# Side-chain changes in a minibinder against Protein S100

The target is Protein S100.

Target sequence: MATSDTQKAMAMLIATFHKYSGKEGDKLTLSKGELKELLSAELGDIFGKTTDKAALDKIFKDLDANADGSVDFQEYITLIACITMLCNEFFTGKK

Starting binder sequence: NSPILYMLLIVLALRRGNVRKAEELLRGMAEDFGRDDDDVMRARNTIVRIFERNGMYRNARIFKRLFRRVYGAYKRRHGLPPHN

Here is the predicted structure of the unmutated complex.
Amino acid sequence: MATSDTQKAMAMLIATFHKYSGKEGDKLTLSKGELKELLSAELGDIFGKTTDKAALDKIFKDLDANADGSVDFQEYITLIACITMLCNEFFTGKK
Amino acid sequence: NSPILYMLLIVLALRRGNVRKAEELLRGMAEDFGRDDDDVMRARNTIVRIFERNGMYRNARIFKRLFRRVYGAYKRRHGLPPHN
């Protein structure tokens, strides 16, 4: 069965989450450190070369984390969706 | 550089009801990008569109009010023509 580009993108987003969530603690959630690593490595270019730990900490603090302060897949996808919408509207939308 | 990081942080702050943080971030965006009026206005319009498309009309109204106050003040300090 041929896999569409959309299905490939979904698989890549899923794989990316698990690449970082599997490093420490609960393998089904992202710790603060794991999310910061993911954002820096995968999305740093979008945020610019001044992406620092303080800015990444603000992103983590503003997410709907679990009771233990970790981020699950649902909140990760919500963050990706927000970034995607901002990028789409800012770079390709009308003024 | 682009204002995407500021925009993300503003959206997240308003989603959590932290209007004071959103205003602080908006001041930073104005200071860093205010000389390029087109980028700041694009950022403003993008944030408004994101909130409205997601049914977050209160957040859109709060943001518009903050933007007028903060960016209006920036433009007055720098002798730039007003937008609203």
């Amino acid at each position: 069965m041929a896999t569409s580009d959309t299905q490939k993108a979904m698989a890549m987003l899923i794989a990316t989450f698990h690449k970082y969530s599997g490093k420490e603690g609960d393998k089904l959630t992202l710790s603060k450190g794991e999310l910061k690593e993911l954002l820096s490595a995968e999305l740093g270019d979008i945020f610019g070369k001044t992406t620092d730990k303080a800015a990444l900490d603000k992103i983590f603090k503003d997410l709907d984390a679990n009771a233990d302060g970790s981020v699950d897949f649902q909140e990760y996808i919500t963050l990706i969706a927000c970034i995607t919408m901002l990028c789409n509207e800012f770079f390709t939308g009308k003024k | 550089n682009s204002p995407i990081l500021y925009m993300l942080l503003i959206v997240l702050a308003l989603r959590r009801g932290n209007v004071r943080k959103a205003e602080e971030l908006l001041r930073g965006m104005a200071e860093d990008f205010g000389r390029d009026d087109d980028d700041v206005m694009r950022a403003r319009n993008t944030i408004v569109r994101i909130f409205e498309r997601n049914g977050m009309y209160r957040n859109a109204r709060i943001f518009k009010r903050l933007f007028r106050r903060v960016y209006g003040a920036y433009k007055r300090r720098h002798g730039l023509p007003p937008h609203n």

All structures and binding verdicts here come from computed predictions of the interface, and none has been tested by experiment.

## V11A

Binder V11, on helix 1, only grazes target C82. Relative to the starting sequence, which is the first working design, V11A is predicted to hurt binding. The candidate cannot be placed reliably on the target, so contacts do not explain the loss.

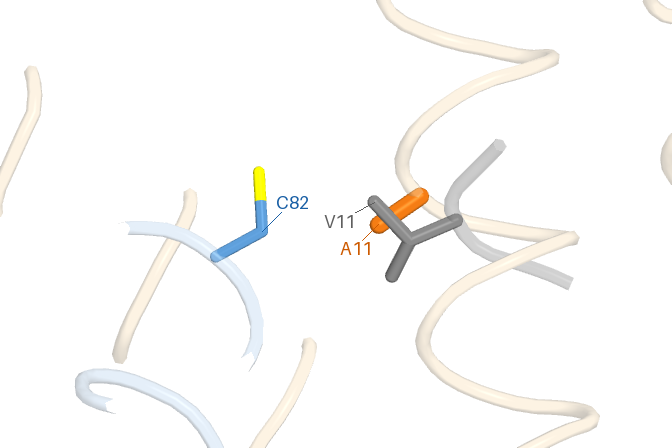
V11A beside target C82, with the old side chain in gray, the new one in orange and the target residue in blue. Throughout, dashed lines are the polar contacts of just the one model drawn; the text follows the consensus of the predictions, so the two can differ.

## L9S+A43Y

Binder L9, on helix 1, rests against target K58 and I59, while A43, on helix 3, brushes target F90. Following L9S+A43Y, the modelled complex is less stable and its geometry is uncertain. Lost nonpolar packing or crowding by tyrosine could be responsible, and neither change is kept.

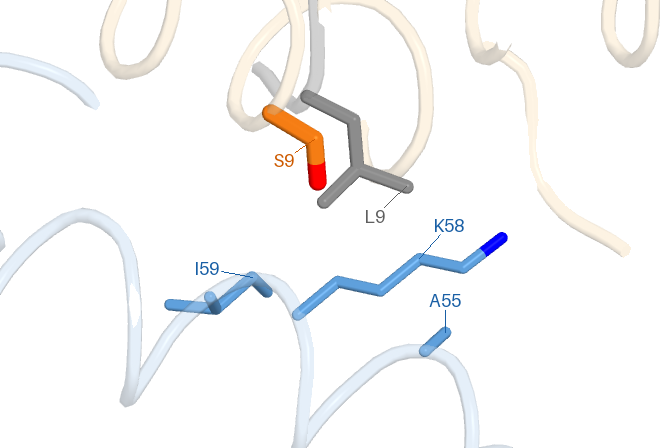
L9S with target A55, K58 and I59.

## L12H+R42K

On helix 1, binder L12 meets target I59 and D62. On helix 3, R42 lies against target F90 and hydrogen-bonds to the G93 backbone. The L12H+R42K candidate is predicted to bind about as well as the working design. With no dependable pose, this is weak evidence of tolerance, and the working design stands.

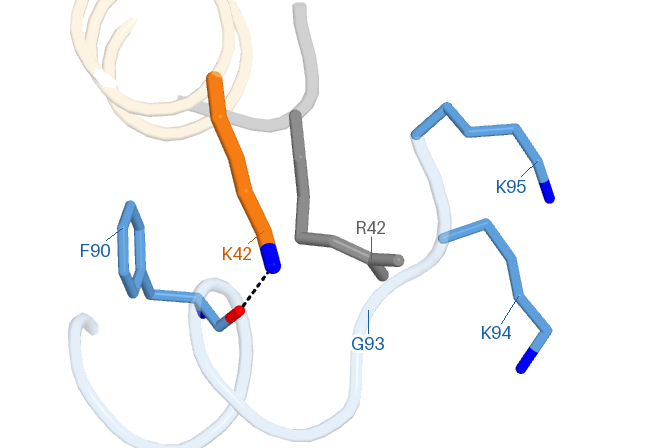
R42K with target F90, G93, K94 and K95.

## I50F

Binder I50, on helix 3, packs against target M85. The computed verdict on I50F is an impaired binder, and it is set aside. No trustworthy pose emerges, though the rigid ring may be too bulky here.

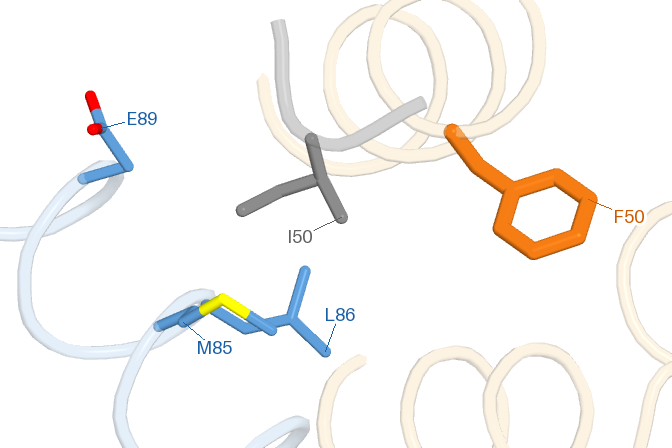
I50F overlaid on the earlier design's pose, with target M85, L86 and E89.

## P3Y

Binder P3, in the loop before helix 1, sits against target F90. Applied to the working design, P3Y is predicted to weaken binding and is dropped. Its placement is unresolved, but proline may help shape the start of the helix in a way tyrosine cannot.

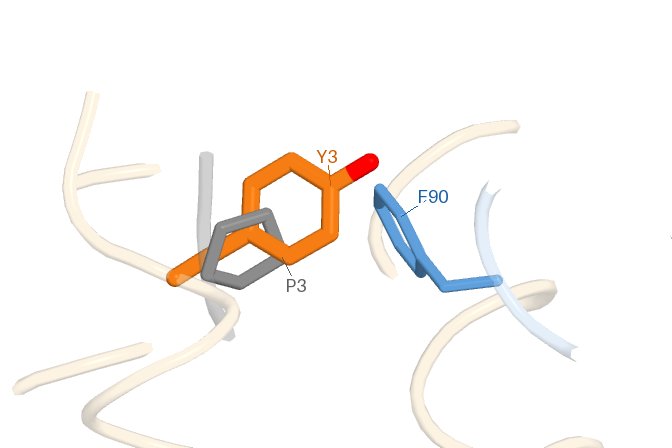
P3Y overlaid on the earlier design's pose, with target F90.

## S2W

In the same loop, binder S2 makes only glancing contact with target I46, F90 and F91. S2W is expected to be neutral for binding and is not kept. Tryptophan settles against target F90 and F91, while binder I4 trades target F91 for I46 and binder L8 loses target F47 and I59. The gains and losses may cancel.

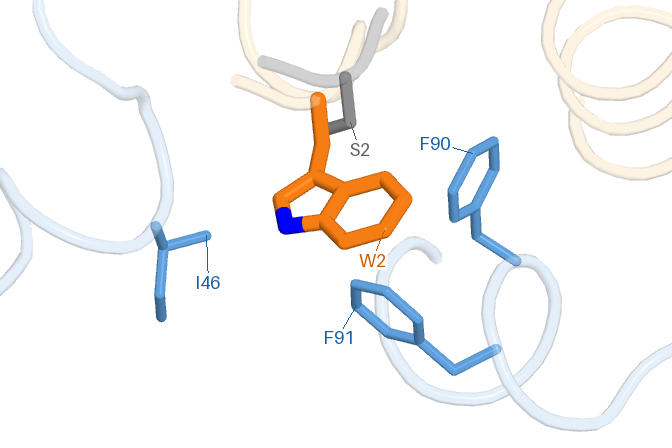
S2W with target I46, F90 and F91.

## I50V

This candidate shortens binder I50, the helix 3 neighbor of target M85. Following I50V, the predicted complex is far more stable, and the candidate becomes the working design.

Valine keeps target M85 and adds L86 and E89. Binder T46 now packs against target F90, and binder R42 hydrogen-bonds to that residue's backbone. A smaller nonpolar side chain probably lets helix 3 seat more closely, which also fits the poor result with phenylalanine.

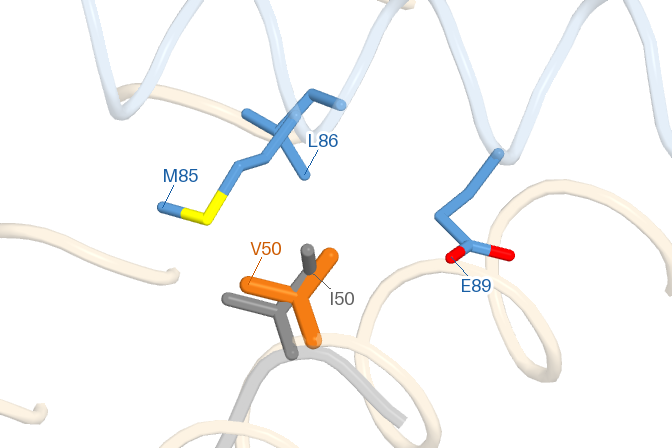
I50V with target M85, L86 and E89.

## T46A

One turn earlier on helix 3, binder T46 touches target L86, E89 and F90. Built from the working design, the T46A candidate is the stronger predicted binder and is carried forward.

Alanine retains target E89 and F90. Binder V11 picks up target L86, and binder R49 gains a hydrogen bond to the E89 backbone, although binder R42 loses its bond to target G93. Removing bulk from this face may again improve the fit.

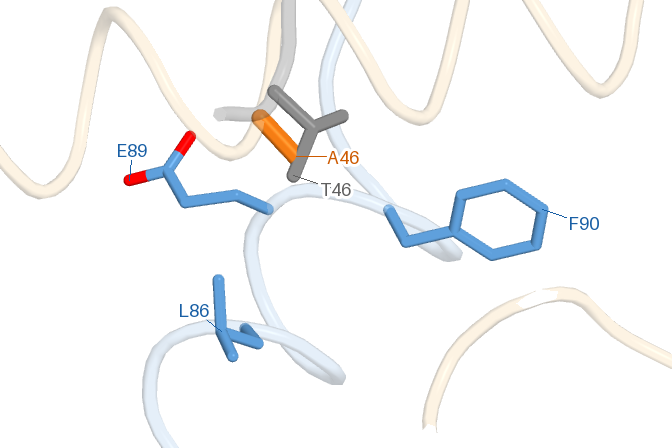
T46A with target L86, E89 and F90.

## K21D

Binder K21, on helix 2, lightly touches target D62 and K58, the latter also positively charged. The computed verdict on K21D is an improved binder, and the change is kept. Aspartate forms a salt bridge with target K58, and binder R42 gains contact with target K95. Turning repulsion into attraction is the likely benefit.

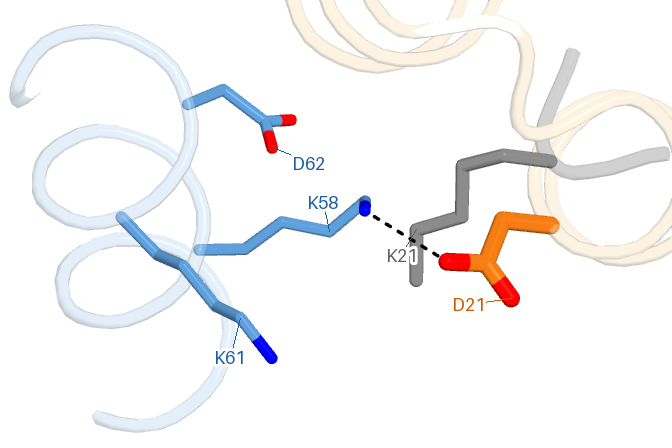
K21D with target K58, K61 and D62.

## R16L

Binder R16, on helix 1, leans on target D62. Applied to the working design, R16L is predicted to be detrimental to binding and is discarded. Leucine still touches D62, while the distant binder R42 loses its hydrogen bond to target F90 and its contact with K95. The local contacts offer no clear explanation.

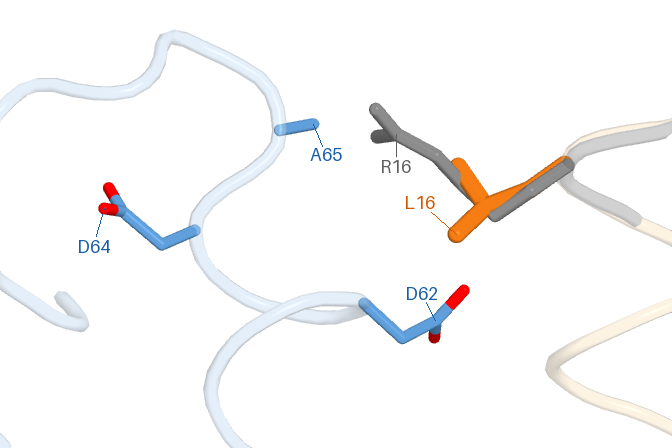
R16L with target D62, D64 and A65.

## L5M

Binder L5, on helix 1, contacts target F47 and A55. Relative to the working design, L5M is expected to leave binding about unchanged, so leucine stays. Methionine additionally reaches target T50, T51 and I59, and binder Y6 meets T50. The cost of ordering a more flexible side chain may offset that wider reach.

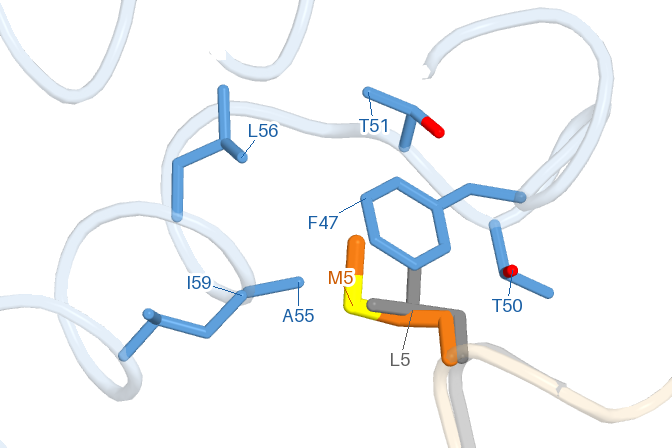
L5M with target F47, T50, T51, A55, L56 and I59.

## L8V+R16A

On helix 1, binder L8 sits among the nonpolar target residues F47, I59, L79, C82, I83 and L86, and binder R16 touches target D62. Following L8V+R16A, the modelled complex is about equally stable, and the pair is not adopted.

Valine reaches only target I83 and L86, while alanine keeps D62. Binder N18 gains a hydrogen bond to D62, and binder D21 forms a salt bridge with target K61 but also nears the like charge of D62. The new polar contacts may compensate for lost packing.

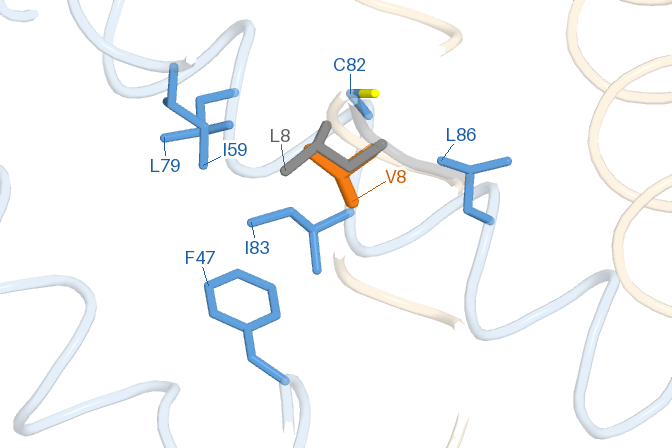
L8V with target F47, I59, L79, C82, I83 and L86.

## I4L+L12G

On helix 1, binder I4 nestles against target I46, F47, C87, F90 and F91, and binder L12 against target I59 and D62. The I4L+L12G candidate is a weaker predicted binder than the working design and is not kept.

The new leucine gains target L86 but loses I46 and F90. Glycine gives up target I59, scarcely reaches D62 and may also loosen the helix. Either change could account for the result.

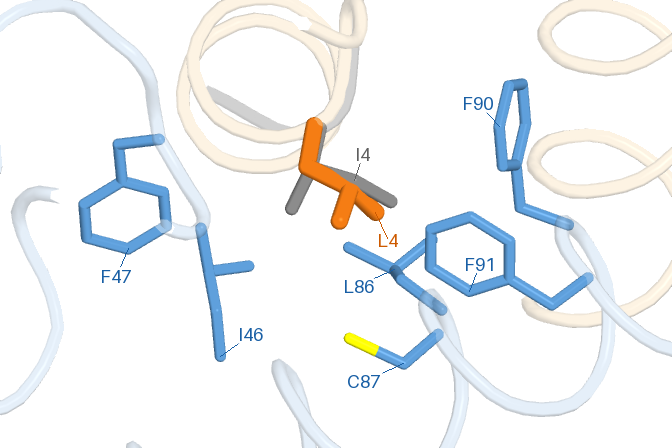
I4L with target I46, F47, L86, C87, F90 and F91.

## M7N

Binder M7, on helix 1, lies across target L86 and F90. The computed verdict on M7N is a severely impaired binder, so methionine stays. Asparagine keeps only L86, and binder I4, L8 and V11 lose target C87, C82 and L86, respectively. A short polar amide probably suits this oily surface poorly and unsettles the neighboring packing.

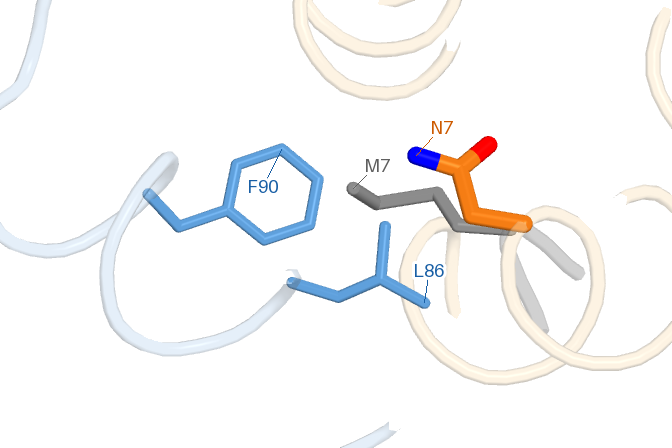
M7N with target L86 and F90.

## N18H+L25S

Binder N18, in the loop after helix 1, skims target D62, while L25, on helix 2, has no consistent target contact. Applied together, N18H+L25S is predicted to benefit binding, and both changes enter the working design.

Histidine hydrogen-bonds to target D62, and serine just reaches K58. Binder D21 gains a salt bridge with target K61 and binder R16 meets target A65, while binder L12 loses D62. Better polar pairing may explain the gain, but neither change is tested alone.

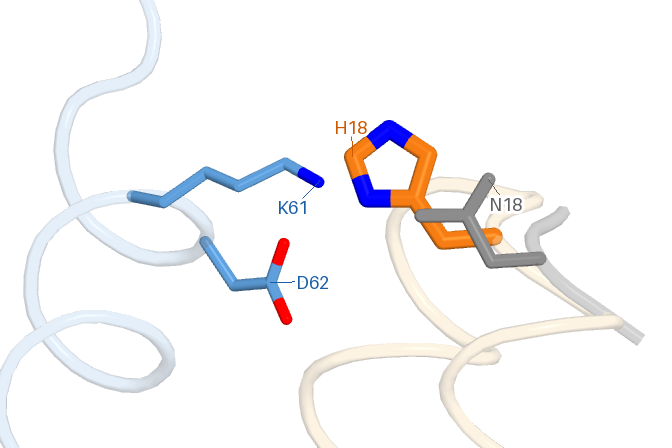
N18H with target K61 and D62.

## L8W

Binder L8, on helix 1, still occupies the patch formed by target F47, I59, L79, C82, I83 and L86. Relative to the working design, L8W is predicted to harm binding and is rejected. Tryptophan keeps those partners and adds target L39, so lost contacts are not the explanation. The large ring may strain the fit.

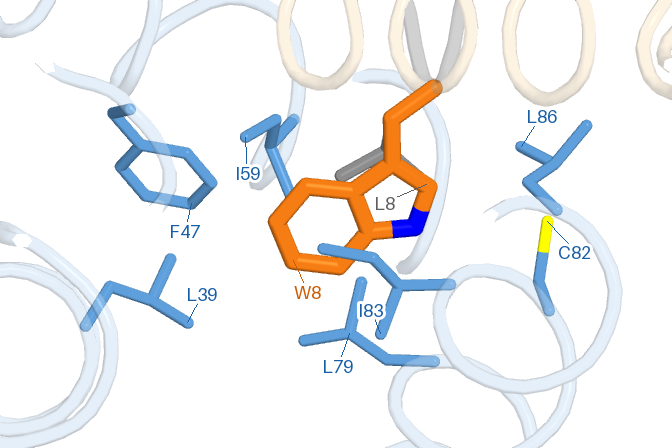
L8W with target L39, F47, I59, L79, C82, I83 and L86.

## Final design: N18H+K21D+L25S+T46A+I50V

The best design overall is predicted to bind far better than the start, and its interface is modelled with confidence.

Final sequence: NSPILYMLLIVLALRRGHVRDAEESLRGMAEDFGRDDDDVMRARNAIVRVFERNGMYRNARIFKRLFRRVYGAYKRRHGLPPHN

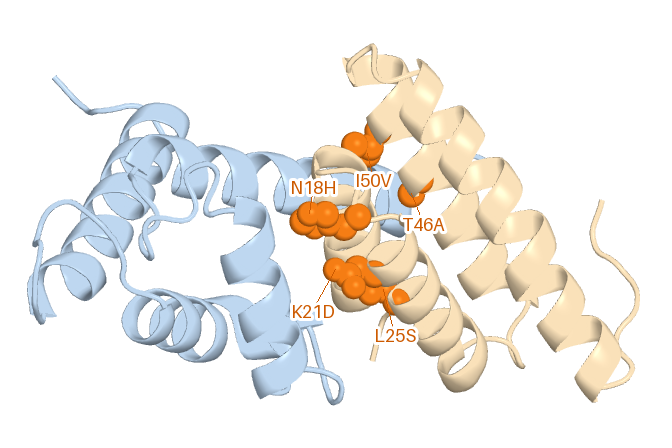
The whole final complex, with the target in pale blue, the binder in pale orange and side chains that differ from the start as orange spheres.

## What this target wants from a binder

The predictions favor a nonpolar face on binder helix 1, where I4, L5, M7 and L8 cover the target surface around F47, I59, L86 and F90. Position 7 gives the clearest evidence, with methionine far ahead of asparagine. On helix 3 they favor small side chains, A46 and V50, against target M85, L86, E89 and F90. Alongside these, binder R49 and R53 form salt bridges with target E89, and binder R42 bonds to the F90 backbone.

At the polar edge, the models prefer an acidic residue at binder position 21, near target K58 and K61. They also favor binder H18, which hydrogen-bonds to target D62, at least when paired with binder S25.

The predictions argue against large aromatics at binder positions 3, 8 and 50, a short polar residue at 7, alanine at 11 and leucine at 16. The pairs L9S+A43Y and I4L+L12G are also best avoided. Reaching more of the target, as S2W, L5M and L8W do, brings no predicted gain here, and close fit and matched charge appear to matter more.